Biochemist: The target is a bacterial DUF1330 domain-containing protein, with this sequence: MIVFEYRFDVLPGKLAEYEKYTKGPGKDLWLKYPGVKSYRVYKSIFGGSTPQRVIQVEVESLDALEKIFSDKKFQKAKEKFHSLVTNVSDSILTVVREGEKK

The starting minibinder is: SKIEEKIAYFERDQKNELKMFLTAIPILLEHDLENAEEEYLVLGKITKEEYERKAKKIIKYYGNKLERVLIHYAQHYIDFGKEIAELKKQ

Backbone model:
């Protein structure tokens, strides 16, 4: 299990379009790829991290993530998303340690 | 121009994606090998033979991933070049 995480700020005047995109087309596209387990959109409400917005996608493997990035439909959707945002930073996270509440 | 902006976006974006995967592969390879070594040397969960087989599979997996990443990003550049050529005909 890995998490693909991208951080960004929404461009001035693009907030409504960004919100529509992440509520619908962007979310739906991610969730239909094999190996995607979850999609979460965050906004910072306290603390000095910039960029202020975060999207996290849980994916079962690096192989699954690479196959998504190789898809032409994904690349076009990504270009659309980049037209709405700025200061984009990508990260890949892996689990080092975890616990569950009984 | 709009074509020049498209080229600049593509090159920056695809270079970042390639860097991301090429950076991630050796880090995940090291992480997976360290976990396998811990299973053998610290936890005693697997035998030396099981560890050696697991380590070989891990190395092969990430070697194959590296090859696929390079092929996929080369294909992205080829496909993009065709797209730009079509736009220049308009």
């Amino acid at each position: 299990m890995i998490v693909f995480e991208y951080r960004f700020d929404v461009l001035p005047g693009k907030l409504a379009e960004y919100e529509k995109y992440t509520k619908g087309p962007g979310k739906d596209l991610w969730l239909k790829y094999p190996g995607v387990k979850s999609y979460r959109v965050y906004k910072s409400i306290f603390g000095g991290s910039t960029p202020q917005r975060v999207i996290q996608v849980e994916v079962e493997s690096l192989d699954a993530l690479e196959k998504i990035f190789s898809d032409k439909k994904f690349q076009k959707a990504k270009e659309k998303f980049h037209s709405l945002v700025t200061n984009v930073s990508d990260s890949i996270l892996t689990v080092v340690r975890e616990g569950e509440k009984k | 121009s709009k074509i020049e902006e498209k080229i600049a976006y593509f090159e920056r974006d695809q270079k970042n994606e390639l860097k991301m995967f090429l950076t991630a592969i050796p880090i995940l390879l090291e992480h997976d090998l360290e976990n396998a070594e811990e299973e053998y040397l610290v936890l005693g969960k697997i035998t030396k033979e099981e560890y050696e087989r697991k380590a070989k599979k891990i190395i092969k997996y990430y070697g194959n991933k590296l090859e696929r990443v390079l092929i996929h990003y080369a294909q992205h550049y080829i496909d993009f070049g065709k797209e730009i050529a079509e736009l220049k005909k308009q």

Structural biologist: None of these binders has been made or assayed, so all structures and effects on binding are predictions.

Biochemist: What does E17K+H76Q do to the binder?

Structural biologist: It is predicted to impair binding, and the variant has no reliable pose. In the binder's first helix, E17 lies against target F69, hydrogen-bonds to Q75 and pairs with K78, which a lysine might repel. H76, in the second helix, only grazes the target. Either swap could be responsible, and the starting design remains the reference.

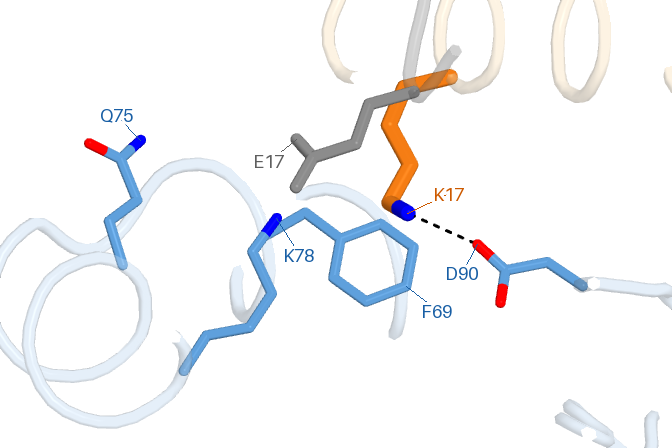
E17K near target F69, Q75, K78 and D90, with the old side chain gray, the new one orange and target residues blue. These views use one predicted model apiece and draw its polar contacts as dashes; the text follows the consensus of the predictions, so the two can differ.

Biochemist: And H31R+K65V?

Structural biologist: Binding is predicted to improve greatly. Binder H31 hardly reaches the target's T94 loop, whereas arginine packs and hydrogen-bonds with T94. In the second helix, valine gives up K65's salt bridge to target D63 but rests against L62 and D63. A compact nonpolar group may suit that leucine, though the swaps share the credit. Both enter the reference.

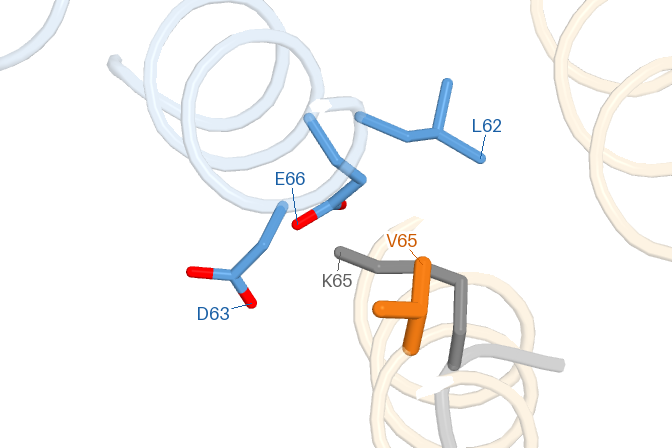
K65V beside target L62, D63 and E66.

Biochemist: What about E17D+A24G?

Structural biologist: Predicted binding is essentially unchanged, so neither is kept. Aspartate preserves the glutamate's contacts, though it sits near the like charge of target D90. Glycine loses binder A24's contact with target L62, while binder Y62 gains one, perhaps compensating.

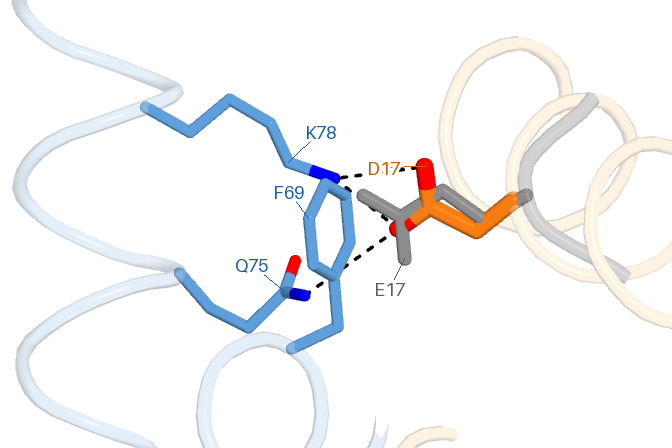
E17D with target F69, Q75 and K78.

Biochemist: How does A24M+Y61H fare?

Structural biologist: This pair is predicted to impair binding and is dropped. Methionine reaches target I92 as well as L62, but binder L28 loses its packing on T94, possibly through crowding. Histidine still touches target D63, without Y61's hydrogen bond to that backbone.

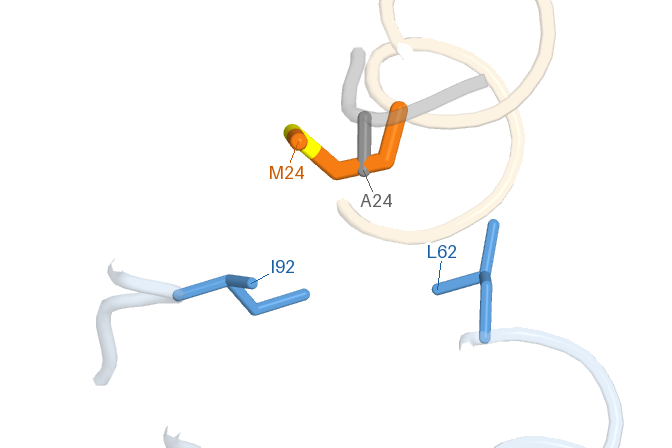
A24M next to target L62 and I92.

Biochemist: Suppose the swaps are G63A+R68K, both in the second helix.

Structural biologist: They leave predicted binding about level, and the reference stands. Binder position 63 makes no lasting contact either way. R68 pairs with target D63 and E66, bonds to D63's backbone and packs against K67. Lysine retains only the D63 salt bridge and sits near positive K67, so the contacts don't explain the even result.

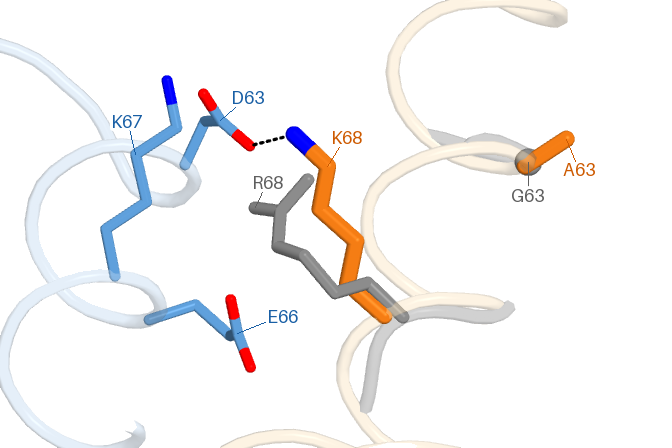
R68K and G63A, shown with target D63, E66 and K67.

Biochemist: What comes of E17T+R31Q?

Structural biologist: The variant is predicted to improve binding and becomes the reference. Threonine merely brushes target F69 and K78, giving up the glutamate's polar contacts, while glutamine keeps the hydrogen bond to T94. Elsewhere, binder Y62 meets target L62 and binder H76 bonds to Q75. The helices may settle better, but neither swap is isolated.

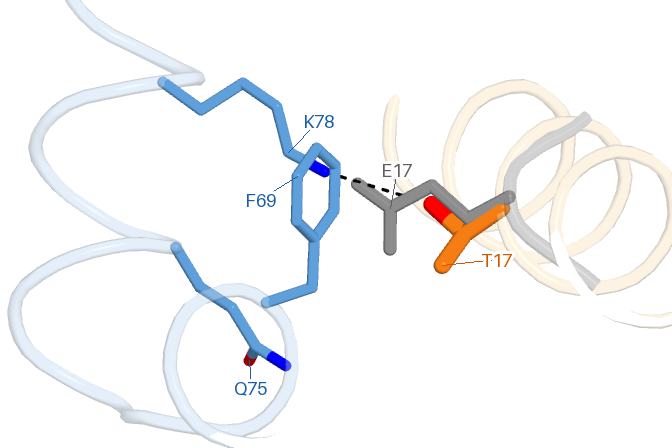
E17T near target F69, Q75 and K78.

Biochemist: And A24R+Q31F?

Structural biologist: That is predicted to impair binding severely, so it is discarded. Arginine trades A24's contact with target L62 for I92, bringing a bulky charge to a nonpolar patch. Phenylalanine lies against target T94 and V96 but cannot make Q31's hydrogen bond. Either could be costly.

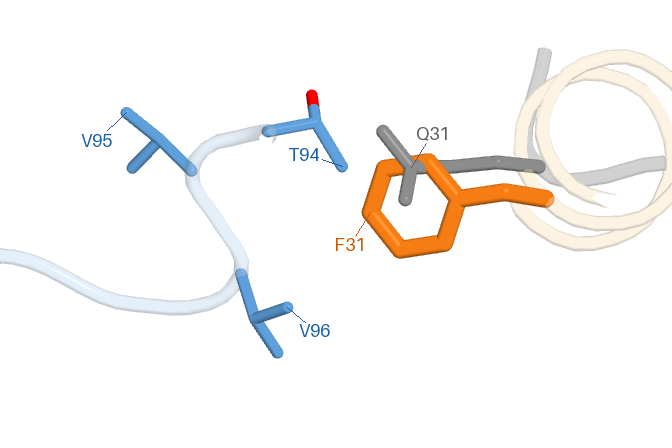
Q31F beside target T94, V95 and V96.

Biochemist: What does F21H do alone?

Structural biologist: It is predicted to impair binding, and phenylalanine stays. From the first helix, F21 covers target L62, L65, E66 and F69. The smaller, more polar histidine loses both leucines, which suggests this site needs a large hydrophobic side chain.

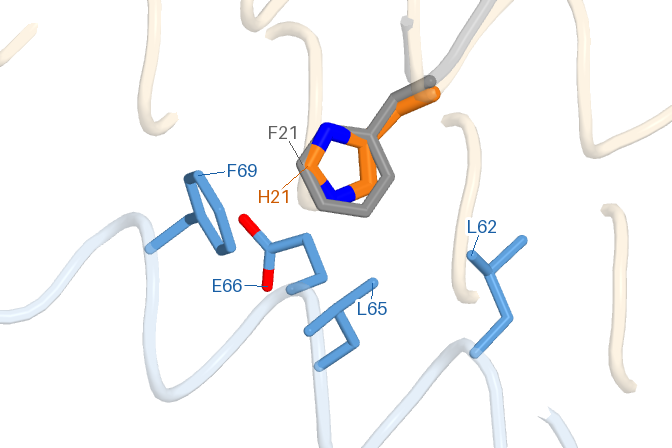
F21H among target L62, L65, E66 and F69.

Biochemist: How about K6S+H76L?

Structural biologist: Together they are predicted to impair binding sharply, and neither is retained. Serine loses binder K6's salt bridge to target E79. Leucine cannot reproduce H76's hydrogen bonds to target Q75 and the S70 backbone, and binder D79 also parts from target K72. Polar anchors go on both helices, which probably accounts for the drop.

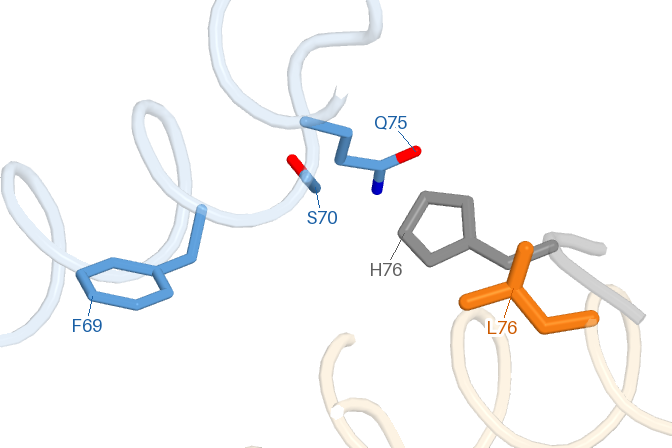
H76L with target F69, S70 and Q75.

Biochemist: What happens with M20N+A24G?

Structural biologist: The pair is predicted to impair binding heavily and is set aside. Binder M20 nestles against target F4, F69 and I92, and asparagine exchanges that hydrophobic packing for a hydrogen bond to D90. Glycine again leaves target L62. Since A24G appeared in a neutral variant, I suspect the lost methionine, though the background differs.

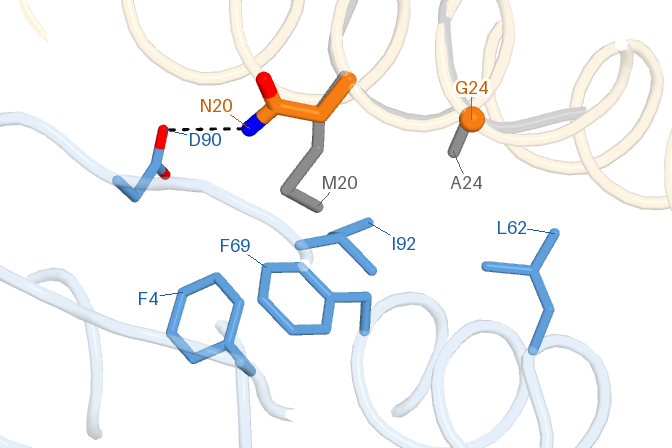
M20N and A24G facing target F4, L62, F69, D90 and I92.

Biochemist: And K6I+D13N, in the first helix?

Structural biologist: These are predicted to impair binding, so the reference holds. Isoleucine makes no stable contact where K6 paired with target E79, and asparagine reduces D13's salt bridge with target K78 to a hydrogen bond. Charge complementarity seems to matter along this target helix.

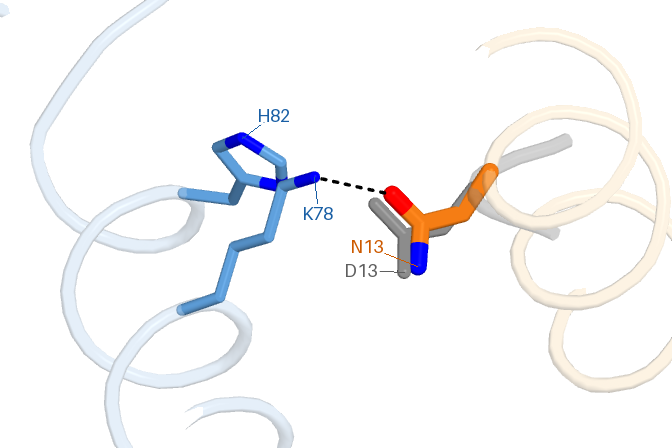
D13N near target K78 and H82.

Biochemist: What about Y9R+D13E?

Structural biologist: This variant, too, is predicted to impair binding and is not kept. Binder Y9 rests on target E79 and H82, while arginine finds no consistent partner. Glutamate keeps D13's charge yet only skims target K78 and H82, so side-chain length may count as well.

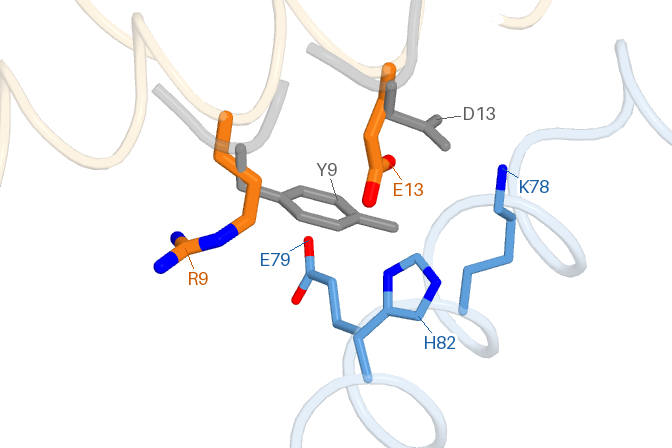
Y9R and D13E with target K78, E79 and H82.

Biochemist: How does T17I+Y62A come out?

Structural biologist: It is predicted to impair binding drastically, with no trustworthy pose, and is rejected. Isoleucine adds nonpolar bulk where binder T17 grazes target F69 and K78, and alanine removes the binder ring lying on target L62. Without a pose, the cause stays uncertain.

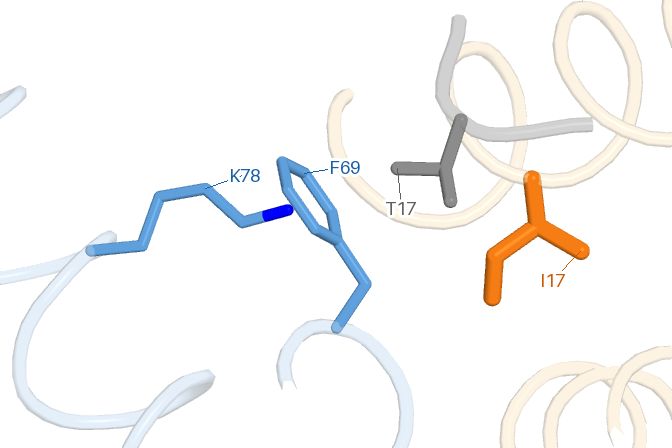
T17I, laid onto the reference's pose, near target F69 and K78.

Biochemist: And V65Y+H72E, in the second helix?

Structural biologist: The swaps are predicted to impair binding greatly, and both are dropped. Tyrosine keeps the valine's partners and adds hydrogen bonds to the backbone of target L62 and D63, but binder Y61, Y62 and R68 lose contacts there. Glutamate replaces H72's bonds to target E66 and S70 with a like charge beside E66. Crowding and repulsion are both plausible.

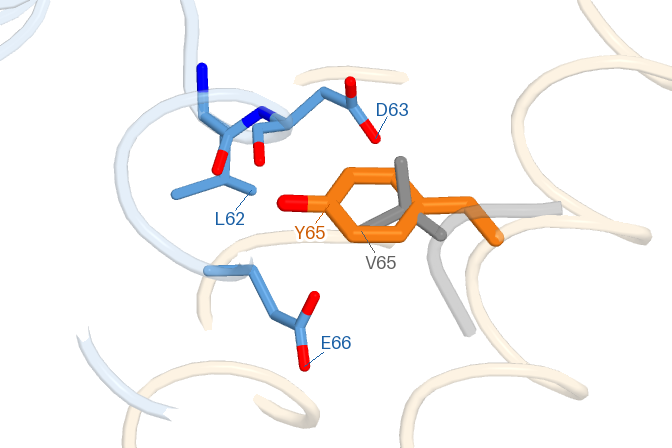
V65Y against target L62, D63 and E66.

Biochemist: What does Y61V do?

Structural biologist: By itself it is predicted to improve binding, and it joins the reference. Valine scarcely touches target D63, where tyrosine packed and bonded to the backbone. However, binder I25 now meets target L62, and Q31 packs against T94. Removing the ring may let the first helix sit closer.

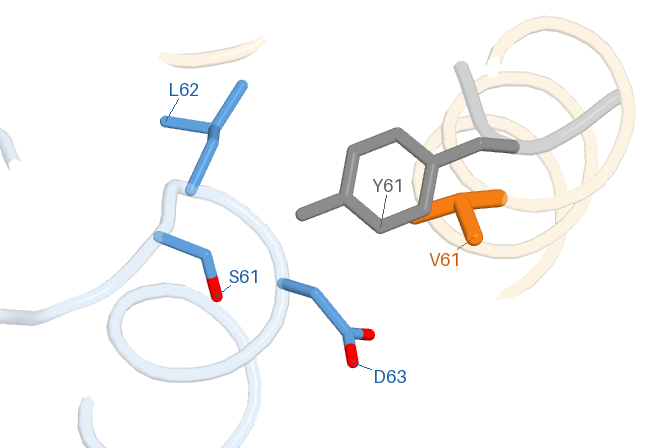
Y61V near target S61, L62 and D63.

Biochemist: And A24T?

Structural biologist: That swap is predicted to impair binding severely, leaving no dependable pose, so alanine stays. Its methyl group rests on target L62. Threonine is branched, more polar and less suited to a helix, and I infer that this spot has little room for it.

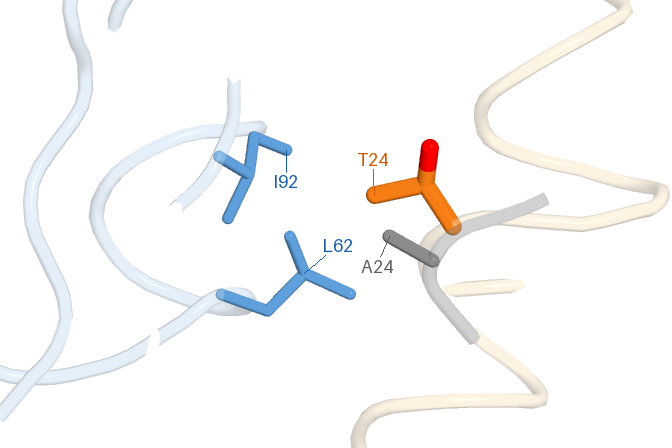
A24T, laid onto the reference's pose, beside target L62 and I92.

Biochemist: What about K60E+R68K?

Structural biologist: The combination is predicted to impair binding and is not adopted. Binder position 60 has no lasting target contact either way. Lysine again keeps the salt bridge to target D63 while losing E66 and the backbone bond. But R68K was tolerated earlier, so K60E or the changed background may contribute.

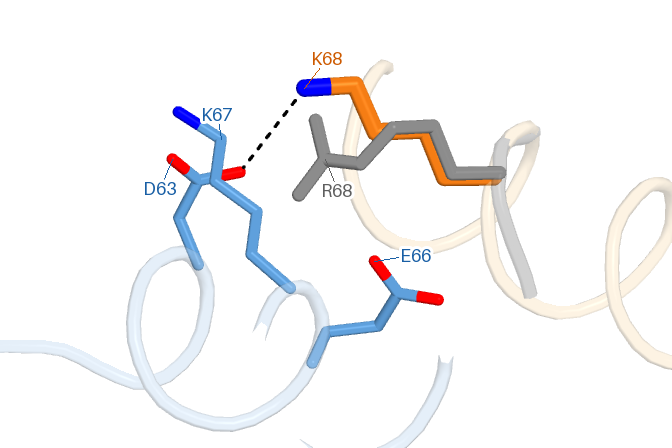
R68K with target D63, E66 and K67.

Biochemist: Which design is best overall?

Structural biologist: The one carrying E17T+H31Q+Y61V+K65V. It has a confidently modelled interface and is predicted to improve binding greatly over the start. Its sequence is: SKIEEKIAYFERDQKNTLKMFLTAIPILLEQDLENAEEEYLVLGKITKEEYERKAKKIIKVYGNVLERVLIHYAQHYIDFGKEIAELKKQ

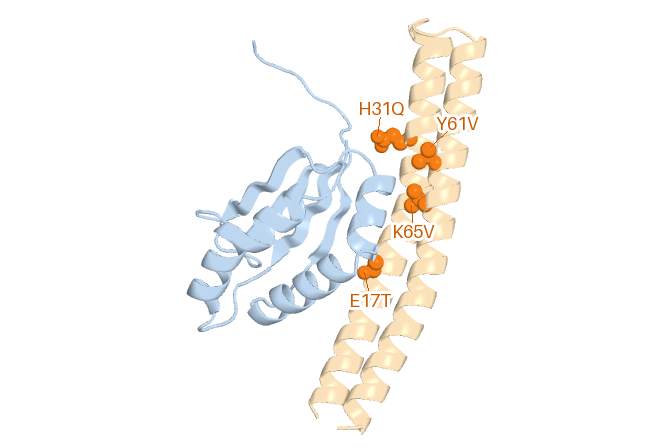
The final complex, with the target pale blue, the binder pale orange and side chains differing from the start as orange spheres.

Biochemist: So what does this target want from a binder?

Structural biologist: The predictions favor a hydrophobic center, with binder M20 on target F4, F69 and I92, and F21 on L62, L65 and F69. Binder A24, I25, L28, Y62 and V65 gather around target L62. Position 24 should stay small, and valine beats tyrosine at 61. The best design also has compact side chains at 17 and 65, though those came in paired swaps.

Around that center, the models favor matched polar partners: binder K6 with target E79, D13 with K78, Q31 with T94, R68 with D63 and E66, H72 with E66, H76 with S70 and Q75, and D79 with K72. Binder Y9 supplies a ring against target H82. The predictions argue against polar replacements at 20 and 21, bulk or branching at 24, and probably like charges facing target E66 or K78. An added hydrogen bond is no sure gain, particularly when neighboring packing is lost.